# Shaping a minibinder against a dynein heavy chain protein

A single tryptophan sits in the binding site of this target, among leucines, a tyrosine, a methionine and a scattering of charged residues. The target is a dynein heavy chain coiled coil stalk domain-containing protein from an unclassified Rotaria, and the sequence shown may be just one domain of it.

Target sequence: MATVSENDVTNALQEAERALQQIDKQSLTELACFAHPPKAITTLMQVVGIFLQPEISSNKFTWNDGRQLLRKSNFLQILLQFDKERITAEQVTRAASYMTREEMQSTTMNNISRAGANLLTWVRAIYLYGQMKQQPAAH

The starting binder, a helical minibinder of 86 residues: DARRLKEELDRRITALRAKHRGNPEAFLDAMEELAAEAFGPGSPQARRFRRRIEALRRRKLSGFMLDLPFYILRRLFPRAIDELAQ

A model of the two together, with the target as the first chain:
Amino acid sequence: MATVSENDVTNALQEAERALQQIDKQSLTELACFAHPPKAITTLMQVVGIFLQPEISSNKFTWNDGRQLLRKSNFLQILLQFDKERITAEQVTRAASYMTREEMQSTTMNNISRAGANLLTWVRAIYLYGQMKQQPAAH
Amino acid sequence: DARRLKEELDRRITALRAKHRGNPEAFLDAMEELAAEAFGPGSPQARRFRRRIEALRRRKLSGFMLDLPFYILRRLFPRAIDELAQ
């Protein structure tokens, strides 16, 4: 927690915005068509769900919930307009174990799906912002 | 007292975020004006805010990025108030 700097968050958010702009909406529809996507895609959407639909507990968030998000015509707009000030400590704690998994690393995701890798860039930035918000008040 | 001033400024900062949603330049302009009003335009505190805000302007932040300057600047007001109380 003490290692999250303003520069790190700034760079991550800029990268995330660029990554979202690179996502083709058809690519999201194609991901949503998988009945059994790669594990990395299922895990990715679990974390997207933590931030977008925190009321659904992680053990109840299914691939069907994730594919419904991907099908939303305004999904990319939802991510671009996500209110980062509403991120809670509970959301960050829930996401933490997922963020360390091998399938949630950029190199692994890049080999599976370009759209997935771009979504992961957004997820990483949101998570890092959440970590910054949870830093103890120094004073 | 300092607590009341901190609470009042926090409410105003939060309202400015809502008013200027999606418009980082307008938000930064409003925050610079608020700092000058709160601390005096020639004060060390107001000059420090102005320098910080100018640095943020140079980053050419988008509406997607607006939450970051809000987070950064909101936390500086209580610190500036505490400096004056010393």

Every structure and every effect on binding here is a computer prediction, not a measurement. Each candidate is built from, and compared with, the best design so far, called the incumbent. Substitutions are always in the binder.

## 1. Y71F

Q: Y71, on binder helix 4, lies against target M132 and K133 and hydrogen-bonds to the M132 backbone. Does Y71F weaken or strengthen the association?

A: It is predicted to strengthen it, and this candidate becomes the incumbent. F71 gives up the hydrogen bond but stays against M132 and K133 and also reaches target E85. The spot appears to value a nonpolar ring more than a hydroxyl, which must shed water to make its bond.

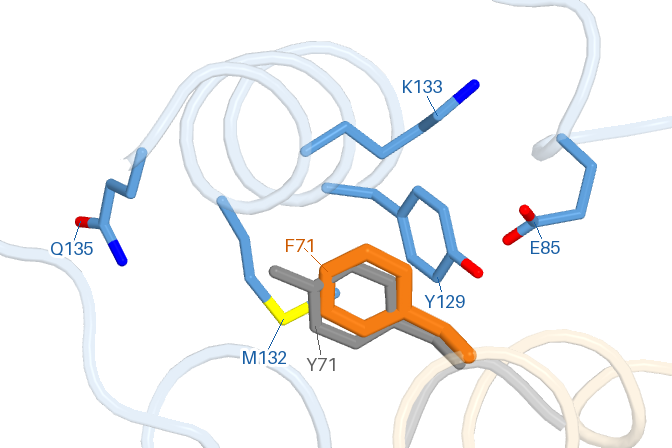
Y71F with target E85, Y129, M132 and K133, showing the old side chain in gray, the new one in orange and target residues in blue. The close-ups each come from a single predicted structure, whose polar contacts are dashed; the description keeps to bonds found in a majority of the models.

## 2. R52L

Q: R52, on binder helix 3, forms a salt bridge with target E6. If R52L goes in, is the complex more or less stable?

A: Less stable, by prediction. L52 finds no lasting partner, and binder D67 and L68 slip away from target E85 and L13, respectively. A short, neutral side chain cannot pair with the glutamate, which probably explains the decline.

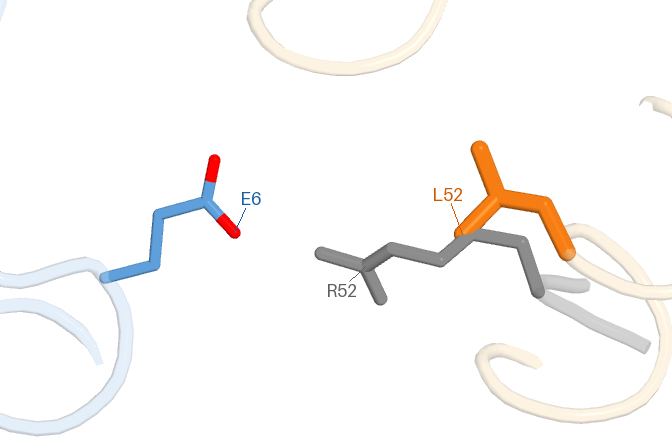
R52L beside target E6.

## 3. F64H and I72H

Q: On binder helix 4, F64 nestles among target L13, A16, E17, L80, K84 and W122, while I72 rests on target E6. Compared with the incumbent, does the F64H and I72H version bind better?

A: No, predicted binding declines sharply. The binder cannot be placed reliably, so its new contacts are unknown. A polar histidine plausibly suits the largely hydrophobic pocket around W122 poorly, but the two substitutions cannot be judged separately.

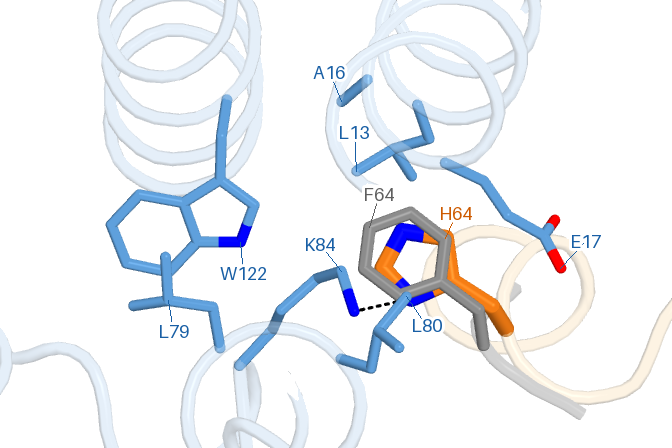
F64H among target L13, A16, E17, L80, K84 and W122.

## 4. F70Y and F71L

Q: Binder F70 and F71, neighbours on helix 4, both touch target E85, and F71 also meets M132 and K133. What do F70Y and F71L do to binding?

A: They are predicted to impair it. Y70 keeps E85, while L71 trades it for target Y129, and binder L68 loses target Y129 and M132. New polar links, from binder R74 to E85 and binder R75 to the M132 backbone, do not compensate. Disturbed packing around L68 may be the cost, though neither substitution is isolated.

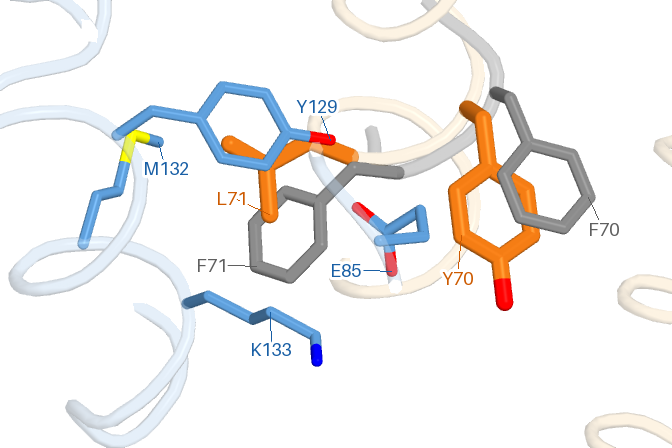
F70Y and F71L with target E85, Y129, M132 and K133.

## 5. I72V

Q: Binder I72 leans on target E6 from helix 4. Does I72V weaken or strengthen the association?

A: It weakens the modelled association. V72 still reaches E6, but binder D67 parts from target E85, and binder L68 from target L13. Valine is only one carbon smaller, so that bit of bulk may help set how the helix sits.

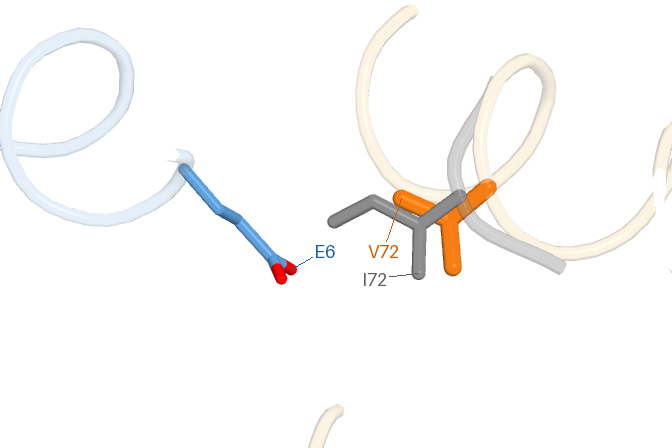
I72V next to target E6.

## 6. I72A

Q: If I72A instead cuts this same neighbour of target E6 down to a methyl group, is the complex more or less stable?

A: It is computed to be less stable. A72 only grazes E6, the salt bridge from binder R52 to E6 disappears, and binder R59 and M65 leave target T10. Binder R21 picks up target Q81 and D83 without making up the difference. As with valine, a smaller side chain seems to unsettle nearby contacts.

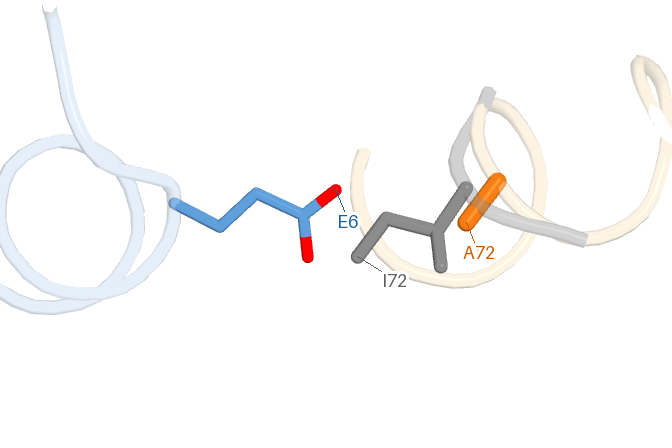
I72A next to target E6.

## 7. D67N

Q: D67, on binder helix 4, makes a salt bridge with target K84, hydrogen-bonds to its backbone and touches E85 and Y129, while lying near the like charge of target D83. Does the D67N version improve on the incumbent?

A: No, predicted binding falls steeply. N67 keeps much the same packing and a hydrogen bond to K84, but the salt bridge is gone, and binder L68 loses target L13. Because asparagine nearly matches aspartate in shape, the result suggests that attraction to K84 outweighs any repulsion from D83.

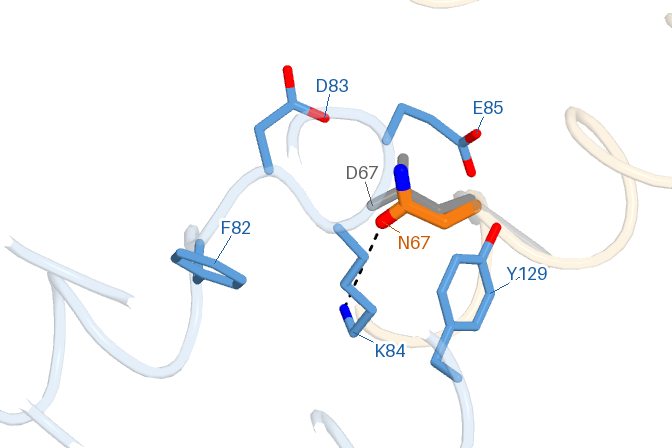
D67N with target D83, K84, E85 and Y129.

## 8. R17W and R52H

Q: R17, on binder helix 1, pairs with target D83 and touches E85, while binder R52 pairs with target E6. What do R17W and R52H do to binding?

A: They severely impair it in the prediction, and no trustworthy arrangement of the complex emerges. Tryptophan is uncharged and histidine mostly so, making the removal of both acid partners a likely cause, with each one's share unknown.

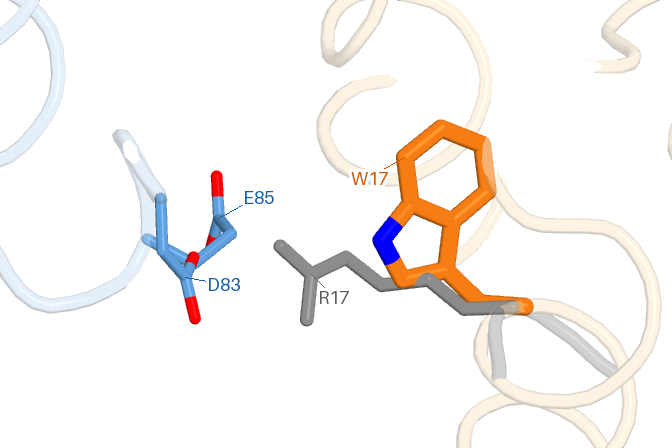
R17W, laid onto the earlier design's pose, with target D83 and E85.

## 9. F64I and D67Y

Q: Binder F64 occupies the pocket by target W122, and binder D67 pairs with target K84. Do F64I and D67Y weaken or strengthen the association?

A: They are predicted to weaken it greatly, leaving the binder's position too uncertain to read contacts from. Isoleucine lacks the broad, flat ring, and tyrosine replaces a compact charge with neutral bulk. Either change, or both, could be responsible.

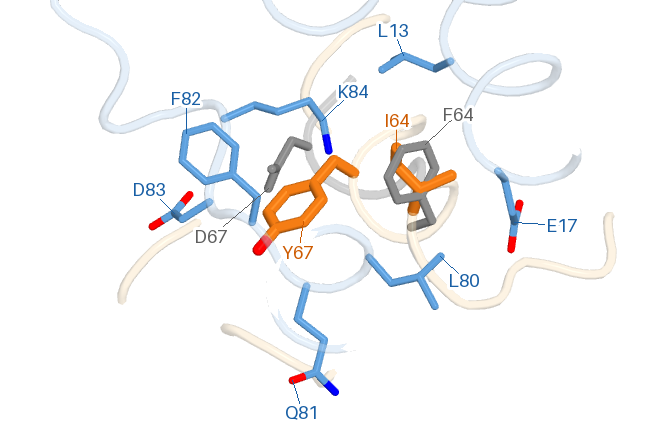
F64I and D67Y with target L13, E17, L80, D83 and K84.

## 10. L68V and R75M

Q: On binder helix 4, L68 sits against target T10, L13, Y129 and M132, while R75 only brushes target Q135, P136 and A137. With L68V and R75M, is the complex more or less stable?

A: Much less stable, as modelled. V68 merely skims target V9, T10 and L13, M75 has no regular partner, and binder D67 loses its bond to the target K84 backbone. Binder R74 does gain a salt bridge with target E85. Valine may be too short to fill leucine's space, although R75M could contribute too.

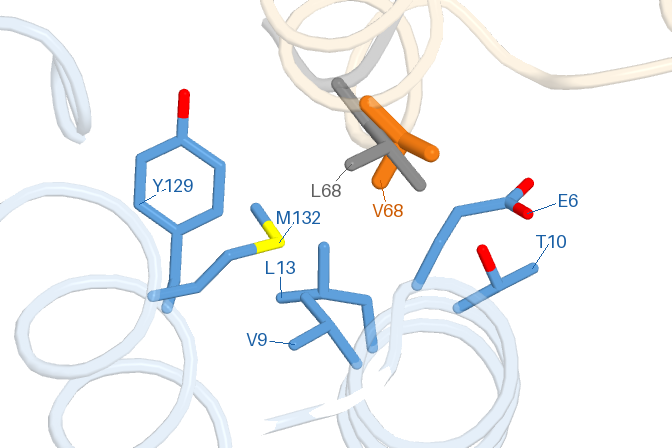
L68V among target V9, T10, L13, Y129 and M132.

## 11. R59A and F70H

Q: Binder R59, on helix 3, lies along target T10, and binder F70 along target E85. Does the version with R59A and F70H bind better than the incumbent?

A: No, computed binding declines. A59 just brushes target Q14, H70 scarcely reaches E85, and binder R17 and D67 lose E85 as well. Gains elsewhere, including binder R74 with E85 and binder R79 with target H139, fall short. Thinner packing at either substituted position could account for this.

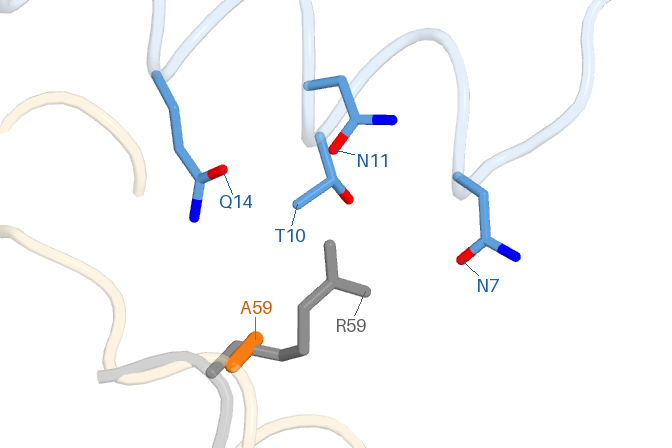
R59A with target N7, T10, N11 and Q14.

## 12. F70Y and I72V

Q: Binder F70 touches target E85, and binder I72 touches target E6. What do F70Y and I72V together do to binding?

A: They impair predicted binding. Both new residues keep those partners, but binder D67 loses E85 and binder L68 loses target L13, just as with I72V alone. The valine may therefore be explanation enough, and the added hydroxyl at position 70 does not rescue it.

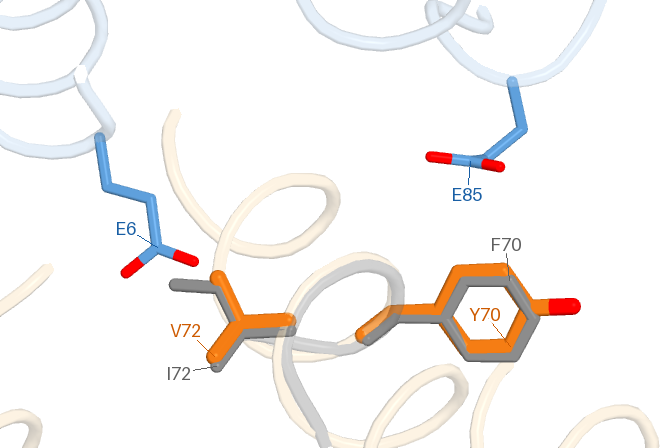
F70Y and I72V with target E6 and E85.

## 13. R11A and D67H

Q: R11, on binder helix 1, has no lasting contact with the target, whereas binder D67 forms the salt bridge to target K84. Do R11A and D67H weaken or strengthen the association?

A: They weaken the predicted association by a wide margin. A11 also stays clear of the target. H67 hydrogen-bonds to target D83 and touches K84 and Y129 but makes no salt bridge, and binder L68 loses Y129. The missing negative charge is the likelier cause, given D67N, though an indirect effect of R11A is possible.

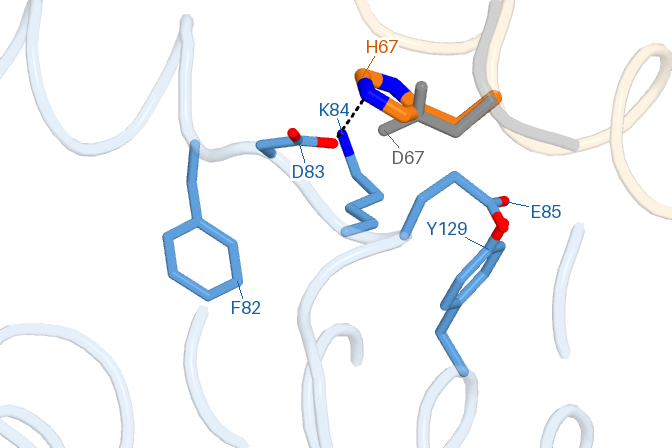
D67H with target D83, K84, E85 and Y129.

## 14. R59Q

Q: Binder R59 reaches from helix 3 to target T10. If R59Q goes in, is the complex more or less stable?

A: It is expected to be far less stable. Q59 holds no consistent contact, and binder D67 comes off target E85. Arginine's length or charge may matter here, but these modest contact changes do not explain why the drop exceeds that of the candidate carrying R59A.

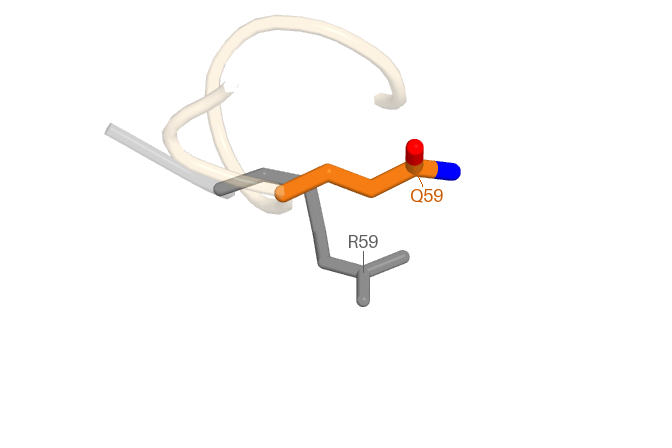
R59Q, with the old binder laid onto the new pose and no target residue close enough to draw.

## 15. R52K and D67Y

Q: Binder R52 and D67 form salt bridges with target E6 and K84, respectively. Does the R52K and D67Y version improve on the incumbent?

A: No, predicted binding drops heavily, and the model settles on no dependable placement. Lysine preserves the charge at position 52, whereas tyrosine removes it at 67. The earlier replacements of D67 point toward D67Y as the cause, without proving it.

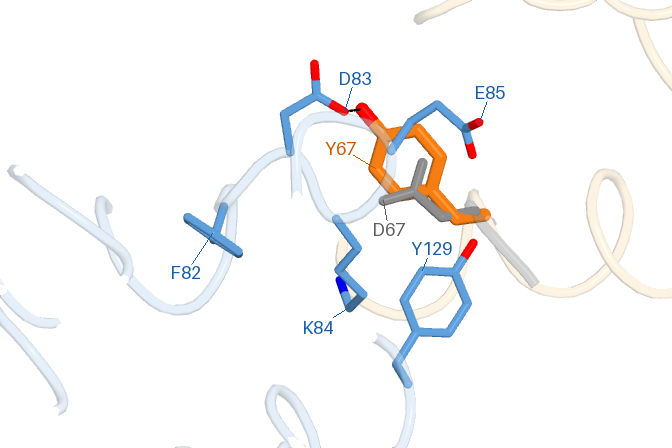
D67Y with target D83, K84, E85 and Y129.

## 16. R17F and F71Q

Q: Binder R17 pairs with target D83 and touches E85, while binder F71 covers target E85, M132 and K133. What do R17F and F71Q do to binding?

A: They are computed to impair it badly. F17 keeps E85 but loses the salt bridge, which binder R21 takes over. Q71 hydrogen-bonds to E85 and meets target Y129, leaving M132 and K133. The new polar contacts apparently cannot replace the original charge pair, the ring, or both.

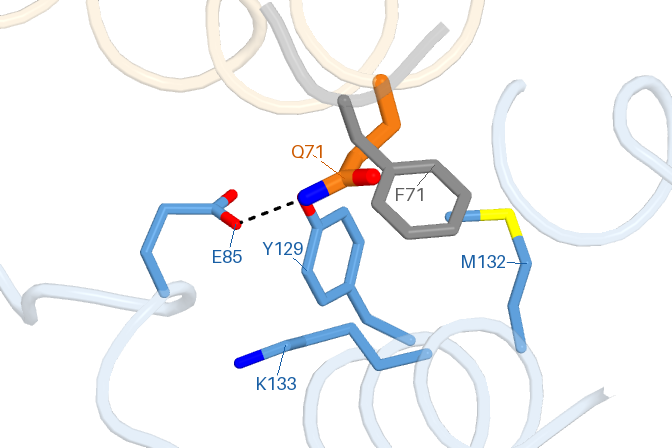
F71Q with target E85, Y129, M132 and K133.

## 17. R52K and L56F

Q: On binder helix 3, R52 pairs with target E6, while L56, one turn along, has no regular target partner. Do R52K and L56F weaken or strengthen the association?

A: They are predicted to strengthen it, and both join Y71F in the new incumbent. K52 keeps the salt bridge and F56 settles against E6. Binder R59 gains hydrogen bonds to target N11 and Q14, and binder L68 reaches target V9, while binder D67 loses packing with target E85 and Y129. The larger ring may extend the interface while lysine preserves the charge pair, but the credit belongs to the substitutions jointly.

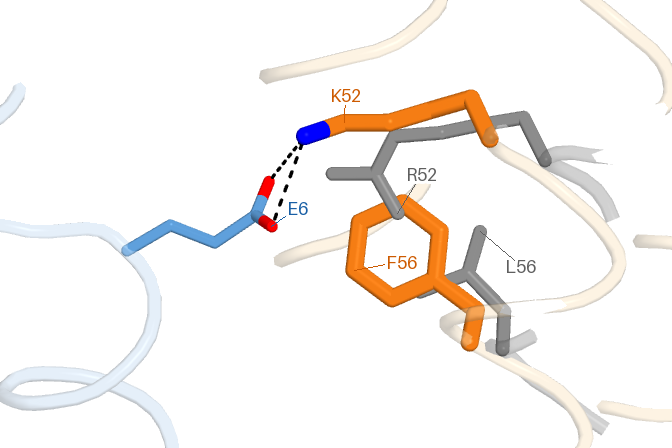
R52K and L56F beside target E6.

## 18. D10H

Q: D10, on binder helix 1, makes no sustained contact with the target. If D10H goes in, is the complex more or less stable?

A: About equally stable, by prediction, so the incumbent stays. H10 does not engage the target either, which probably explains why the change matters so little.

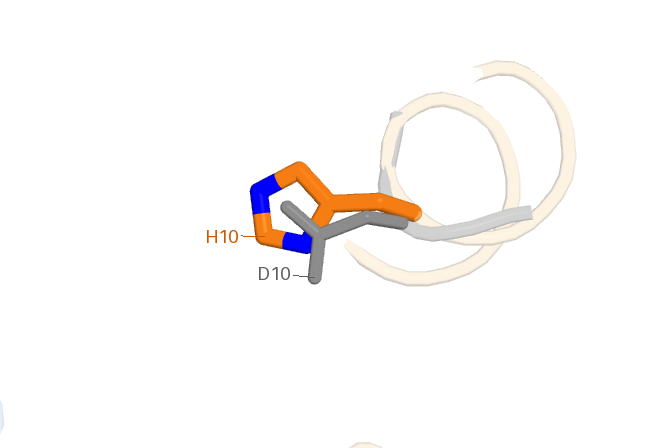
D10H, with no target residue near enough to draw.

## 19. F71Q

Q: Binder F71 lies against target E85, M132 and K133. Does F71Q on its own improve on the incumbent?

A: No, modelled binding declines sharply. Q71 keeps M132 and K133 but loses E85, while binder D67 regains target Y129 and binder R75 bonds to the backbone of target P136. A flexible, polar amide seems a poor stand-in for a flat hydrophobic ring, even when it reaches some of the same neighbours.

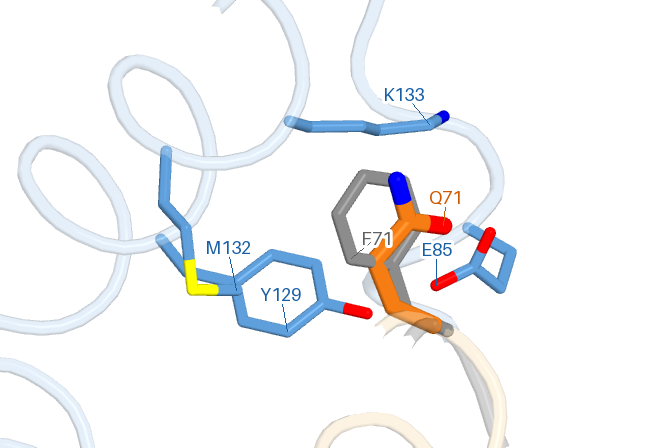
F71Q beside target E85, Y129, M132 and K133.

## What this target wants from a binder

The best design is candidate 17, which carries R52K, L56F and Y71F. It is predicted to bind far better than the starting design, and its interface is modelled with confidence.

Final sequence: DARRLKEELDRRITALRAKHRGNPEAFLDAMEELAAEAFGPGSPQARRFRRKIEAFRRRKLSGFMLDLPFFILRRLFPRAIDELAQ

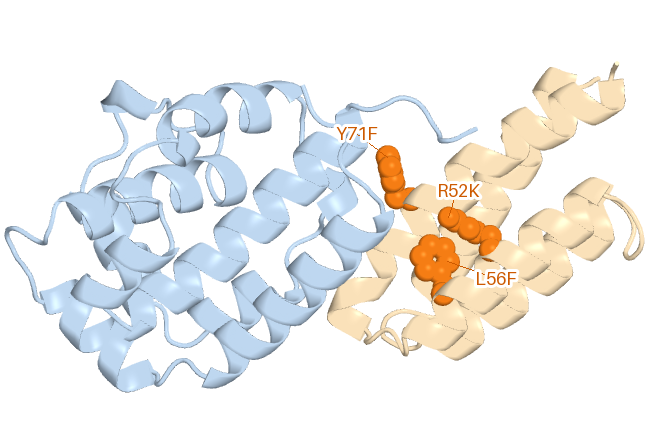
The whole final complex, with the target in pale blue, the binder in pale orange and the side chains that differ from the start as orange spheres.

The predictions favor a hydrophobic face on binder helix 4 with a well-placed negative charge. The clearest evidence, from single substitutions, supports aspartate at 67 opposite target K84, phenylalanine over tyrosine or glutamine at 71 against target M132 and K133, and isoleucine over smaller residues at 72. Binder F64 by target W122, L68 by target L13 and Y129, and F70 by target E85 also look worth keeping, although they change only in combinations.

Around that face, the predictions favor positive side chains on the binder: arginine or lysine at 52 for target E6, arginine at 59 along target N7, T10, N11 and Q14, and, less certainly, arginine at 17 for target D83. Lysine at 52 with phenylalanine at 56 is the best pairing tried near E6, while binder position 10 tolerates histidine without benefit.

The changes to avoid, by these predictions, are neutralizing the salt bridges, shortening the hydrophobic side chains of helix 4 and replacing its phenylalanines with polar residues. A new hydrogen bond or salt bridge elsewhere is no sign in itself that such a loss has been repaid.